The binder covers a largely helical face of a DUF2867 domain-containing protein from Roseobacteraceae, where leucine, valine and aromatic side chains are bordered by arginines and lysines. The starting design is a 76-residue minibinder with four helices. All structures and binding outcomes here are computed predictions, and none is measured.

Target sequence: MRQVEENGIPEGSLLQQFAERPGFHVDAFVAHVGFTPSLNDYIVAMFDSRVFRIERALLALAAFKPTFKEGVAALAAAESDRLASWKTVQRTEQELLMEVEKGRVRTWLMVEPAQGGASKLWFGSAVVPKPAQTGKAGGIGFVFRTLMGFHKLYSRVLLRAAIHGLKRVF

Starting binder, the first baseline: EESVEELLENVDDEEDELRAAKLLFEAMRKKLSSMSEEDREEFIDEVGLGSSENFKKLLKAMEKVIEFLDEELDAR

The first variant combines L8V and E14P. Binder L8 lies against target R156 and V157, its backbone hydrogen bonding to R160, while E14 forms salt bridges with target R50 and R168. Predicted binding is about the same, and the baseline stays. V8 loses the hydrogen bond and P14 the salt bridges, but a new bridge from binder E9 to target R156 may compensate.

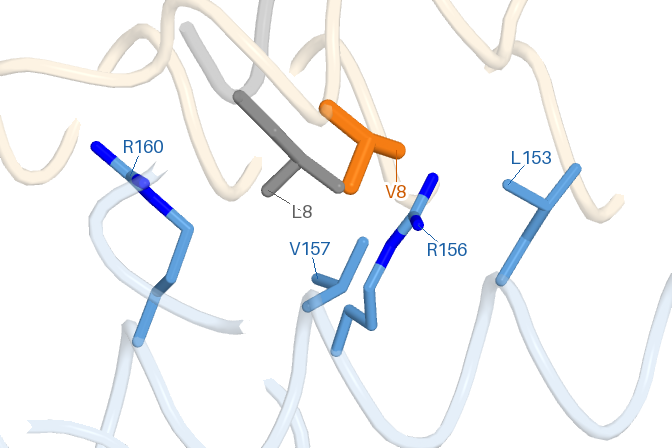
L8V near target L153, R156, V157 and R160, with the old side chain gray, the new one orange and target residues blue. The close-ups each come from a single predicted structure, whose polar contacts are dashed; the description keeps to bonds found in a majority of the models.

Next come E5D and D12S. E5, in the first helix, rests on target L153, and loop residue D12 grazes target H164. The pair is predicted to impair binding and is dropped. D5 still reaches L153 and S12 has no steady partner, so the contacts explain little.

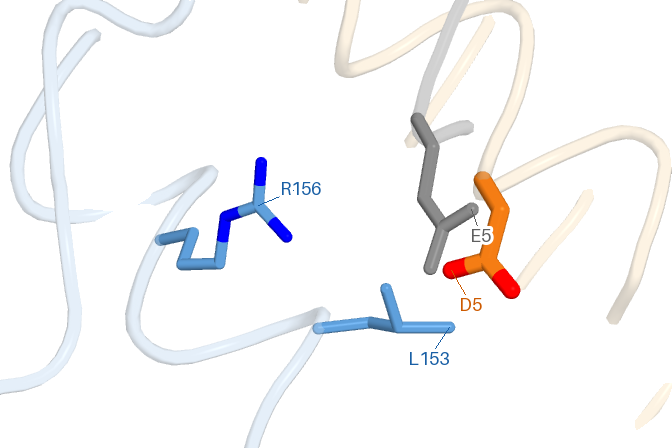
E5D beside target L153 and R156.

L7A, D13N and D39E arrive together. L7 has no steady target contact, D13 brushes target H164, and D39 sits against target F142. The prediction is impaired binding, so none is kept. The changed positions contact the target much as before, while binder E1 gains target F150 and E9 stops packing against target R2. No single cause stands out.

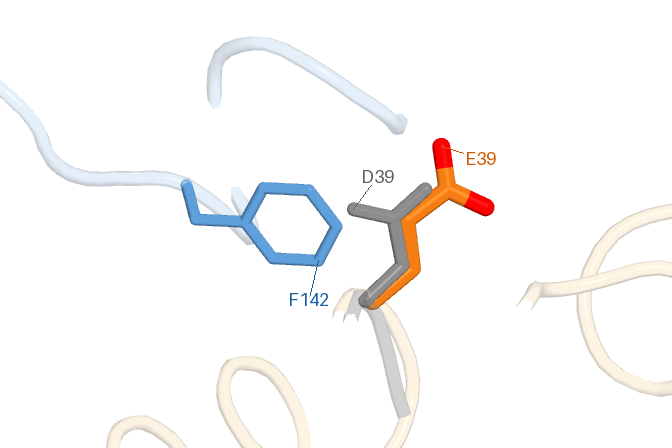
D39E beside target F142.

E46I replaces a third-helix glutamate that forms salt bridges with target R104 and K130, lies along G141 to V143, and hydrogen bonds to the backbone there. The change is predicted to improve binding greatly and becomes the baseline. I46 nestles against target V143 and F144, and its backbone hydrogen bonds to that of R104 and V105. The pose shifts too: binder F25 gains target L58 and Y154, and M28 gains target L147, though some other contacts lapse. A branched hydrophobic side chain probably suits this nonpolar spot better than a charge, letting the backbones pair.

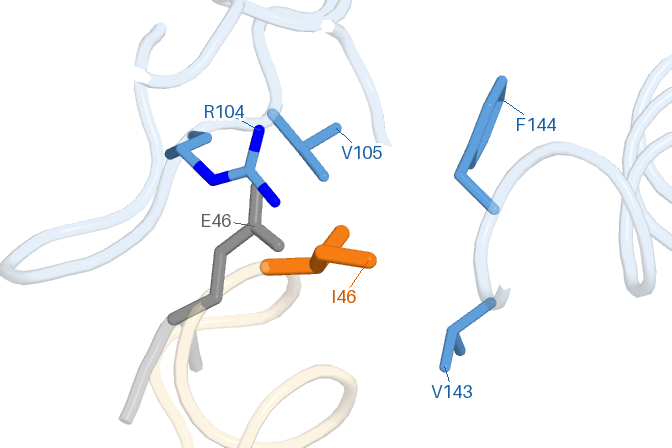
E46I among target R104, V105, V143 and F144, with the old binder laid onto the new pose.

In the fourth helix, M62Q alters a methionine that touches target L58. Predicted binding holds level, and M62 stays. Glutamine reaches the same leucine, perhaps because its length is similar.

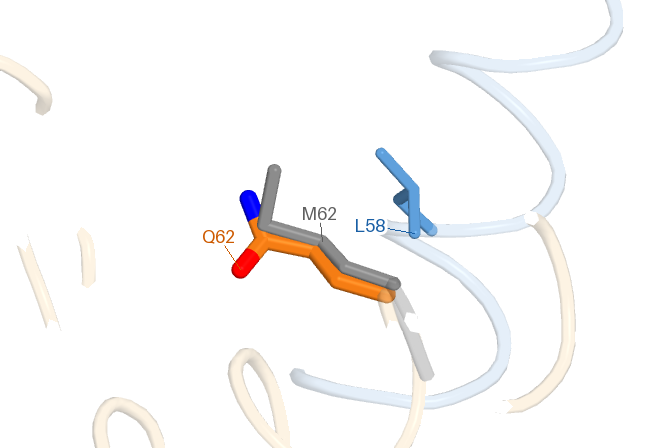
M62Q beside target L58.

Another variant pairs E17Q with E42K. E17 lies against target R160, A161 and H164, hydrogen bonding to the histidine, while E42 touches target V143 and bridges to R104 and K130. Together they are predicted to impair binding severely, and both are discarded. Q17 keeps only A161, and K42 keeps V143 without the salt bridges. A lysine beside positive target residues is a plausible cause, but its effect cannot be separated from the losses at position 17.

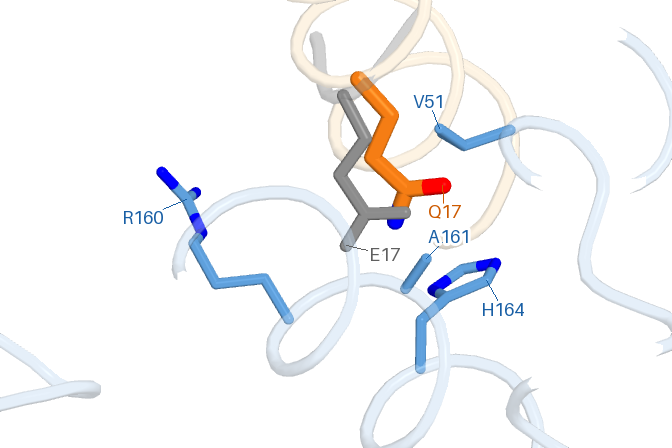
E17Q near target V51, R160, A161 and H164.

A27S adds a hydroxyl to a second-helix alanine resting on target F150. It makes little difference to predicted binding and is not kept. S27 has no steady contact, but binder F25 picks up F150, possibly offsetting the loss.

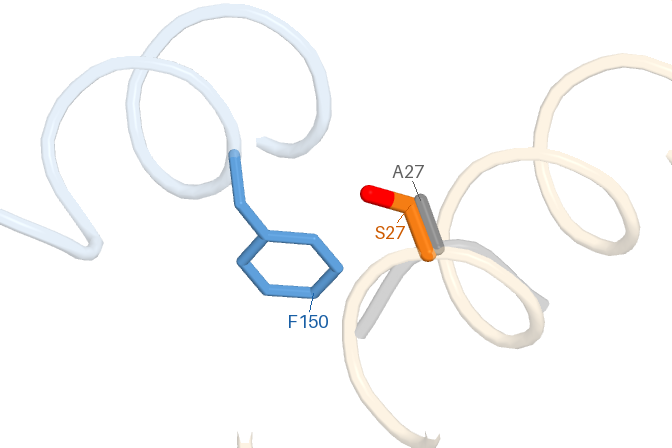
A27S beside target F150.

E17I and F43A change the glutamate facing target R160, A161 and H164 and a phenylalanine lying on target V143 and L147. This variant is predicted to improve binding, and both changes carry forward. I17 keeps the same neighbors without the hydrogen bond. A43 only skims V143, and binder M35 now meets L147. The hydrogen bond appears dispensable when a nonpolar side chain fills the site, although neither change is tested alone.

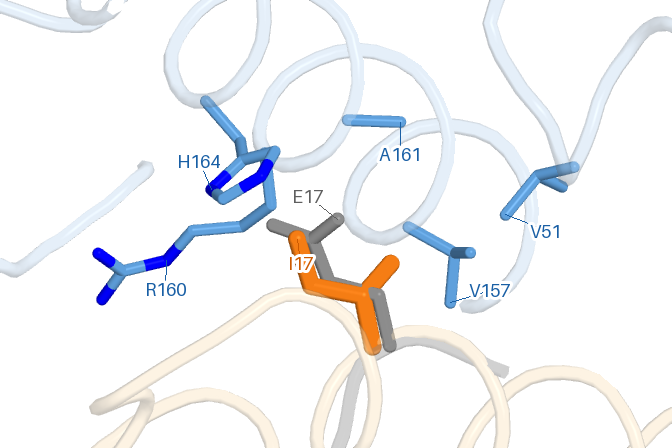
E17I among target V51, V157, R160, A161 and H164.

K31P puts proline into the second helix, where lysine leans on target T146 and F150. Predicted binding is essentially unchanged, so the baseline stands. P31 just grazes target L147, and some packing elsewhere disappears. Proline usually strains a helix, and the contacts do not explain why it is tolerated.

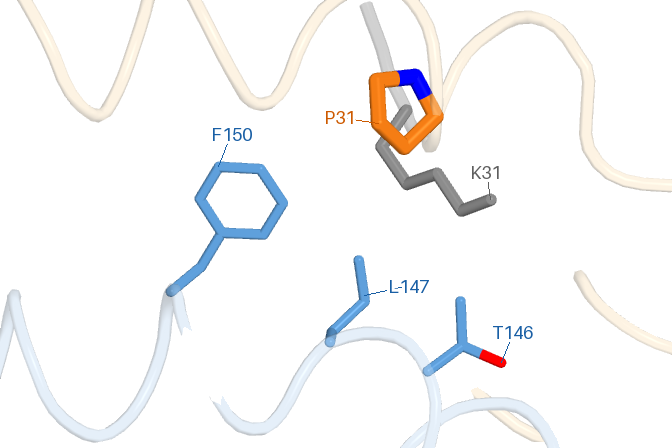
K31P near target T146, L147 and F150.

E14Y is tried with F25M. E14 contacts target H164 and bridges to R50, and F25 lies against target I54 and Y154. The changes are predicted to impair binding and are set aside. Y14 retains only H164, and M25 only I54. Since the earlier P14 variant loses the R50 bridge without evident cost, the missing ring at 25 or the added bulk at 14 may matter more.

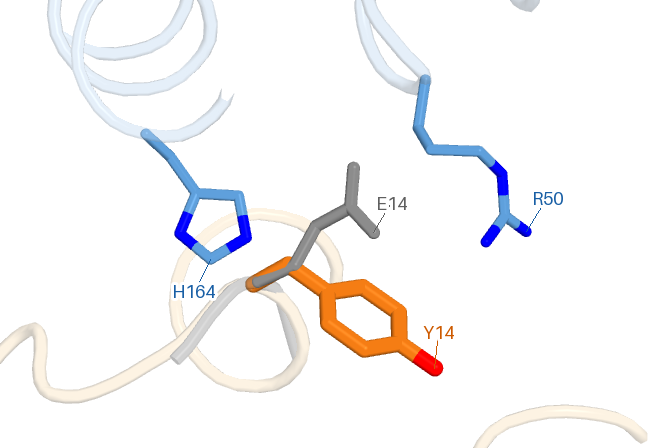
E14Y beside target R50 and H164.

F25R, M35K and D45P follow. F25 touches target I54 and Y154, M35 covers target L147, and D45 bridges to target R104. Predicted binding is sharply impaired, leaving the baseline in place. The binder cannot be placed reliably, so its new contacts are unknown. Charges facing hydrophobic surface and a proline in the third helix could each contribute.

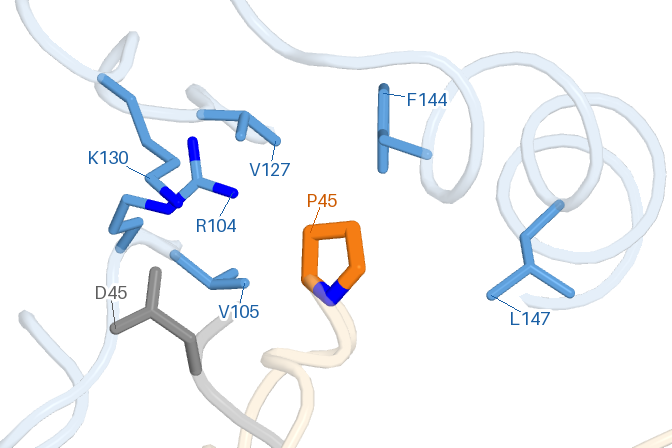
D45P near target R104, V105, V127, K130, F144 and L147, with the variant laid onto the earlier design's pose.

The next variant carries L24F, M28G and L58K. L24 sits among target F150, L153 and Y154, M28 spans target L147 and F150, and binder L58 touches target A62. The set is predicted to impair binding heavily and is not adopted. F24 loses L153, G28 hardly reaches F150, and K58 forms a salt bridge with target E55. That bridge apparently cannot repay the lost hydrophobic packing, and glycine may also loosen the helix.

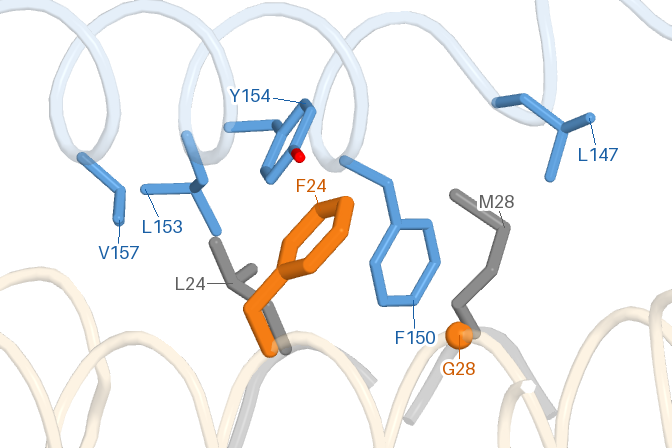
L24F and M28G near target L147, F150, L153, Y154 and V157.

I17V and A61G each remove one carbon. I17 contacts target R160, A161 and H164, and A61 rests on target L61. A large impairment of binding is predicted, and neither is retained. V17 no longer reaches H164, and G61 only brushes target L58 and L61. Both sites may depend on a close fit, and glycine's flexibility could add to the cost.

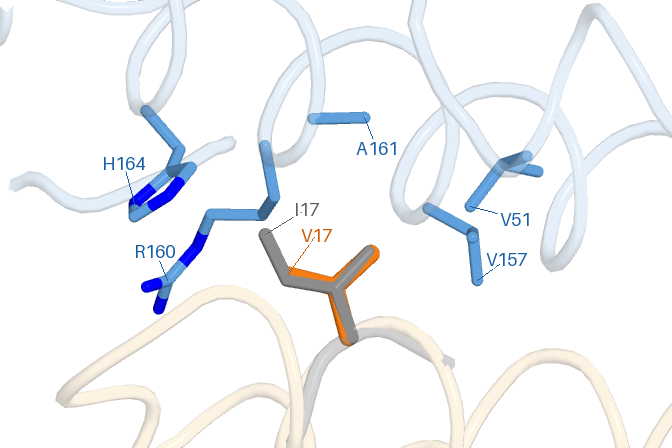
I17V among target V51, V157, R160, A161 and H164.

V11I enlarges a loop residue lying against target R160. Predicted binding scarcely moves, and valine stays. I11 touches the same arginine, so the extra carbon seems to find nothing new.

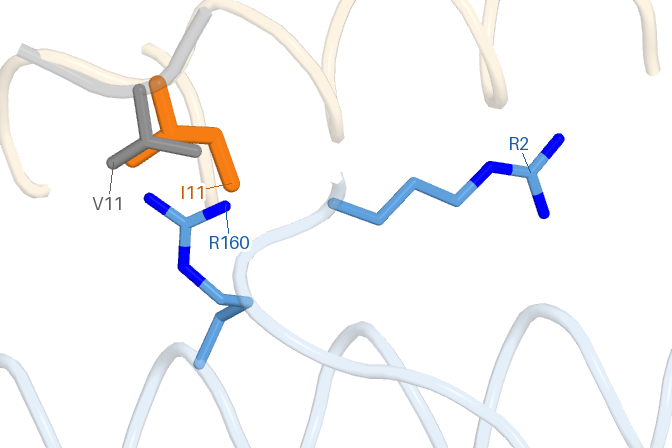
V11I near target R2 and R160.

L32Y replaces a second-helix leucine at the edge of contact with target L147. The change is predicted to leave binding about where it is and is not carried forward. Y32 settles against L147, while binder L8 loses its backbone hydrogen bond to target R160, perhaps an even trade.

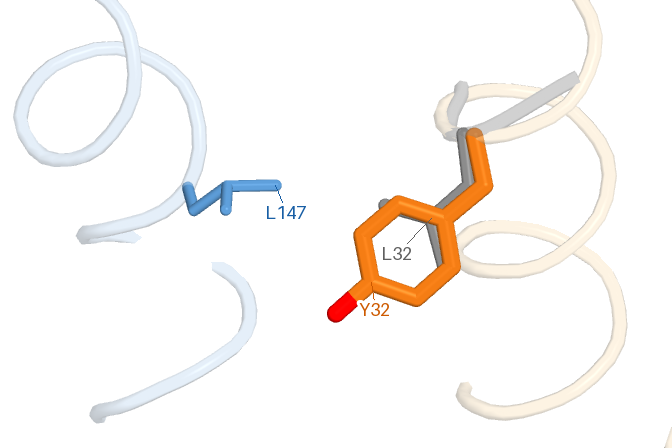
L32Y beside target L147.

E9D, A21L and D45A are made together. E9 lightly touches target R2, R156 and R160, A21 rests on target V51, and D45 bridges to target R104. The combination is predicted to improve binding and becomes the baseline. D9 forms salt bridges with R2 and R156, and L21 reaches beyond V51 to target I54, Y154 and V157. A45 gives up its bridge. Filling the hydrophobic space at 21 is a likely contributor, but the new charge pairs or alanine's preference for helices could also help.

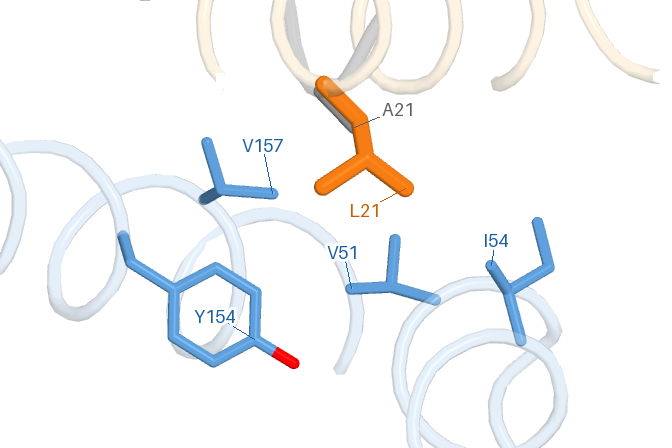
A21L among target V51, I54, Y154 and V157.

This last baseline is the best design overall, carrying E9D, E17I, A21L, F43A, D45A and E46I. It is predicted to bind far better than the start, with a confidently modelled interface.

Final binder: EESVEELLDNVDDEEDILRALKLLFEAMRKKLSSMSEEDREEAIAIVGLGSSENFKKLLKAMEKVIEFLDEELDAR

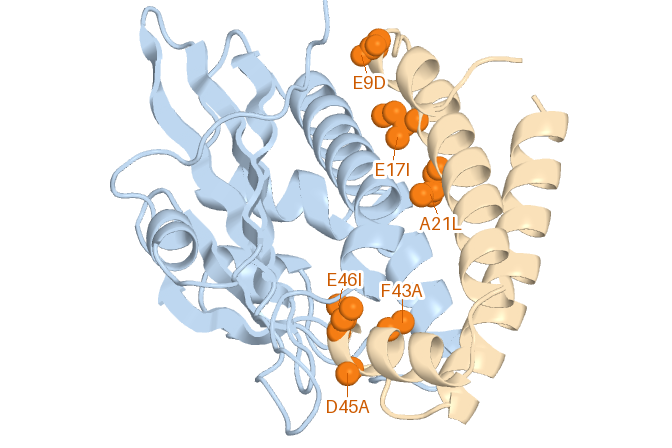
The whole final complex, with the target pale blue, the binder pale orange and side chains that differ from the start as orange spheres.

The predictions favor a binder with a well-filled hydrophobic center and acidic edges. The clearest single preference is isoleucine over glutamate at binder position 46, beside target F144, with its backbone paired to target R104. Evidence from combined changes supports a nonpolar second helix: I17 reaching target H164, L21 filling the space by target V51, I54, Y154 and V157, L24 and M28 against target F150, and F25 against target L58. Around this center, binder D9 pairs with target R2 and R156, and E42 with target R104 and K130, while the salt bridges from binder positions 14 and 45 appear expendable. Binder positions 11, 27, 31, 32 and 62 tolerate the substitutions tried. The predictions disfavor variants that put positive charge at binder position 42 or against the hydrophobic patches, shorten I17, or place glycine at helical contacts such as 28 and 61, though each of these warnings rests on changes made in combination.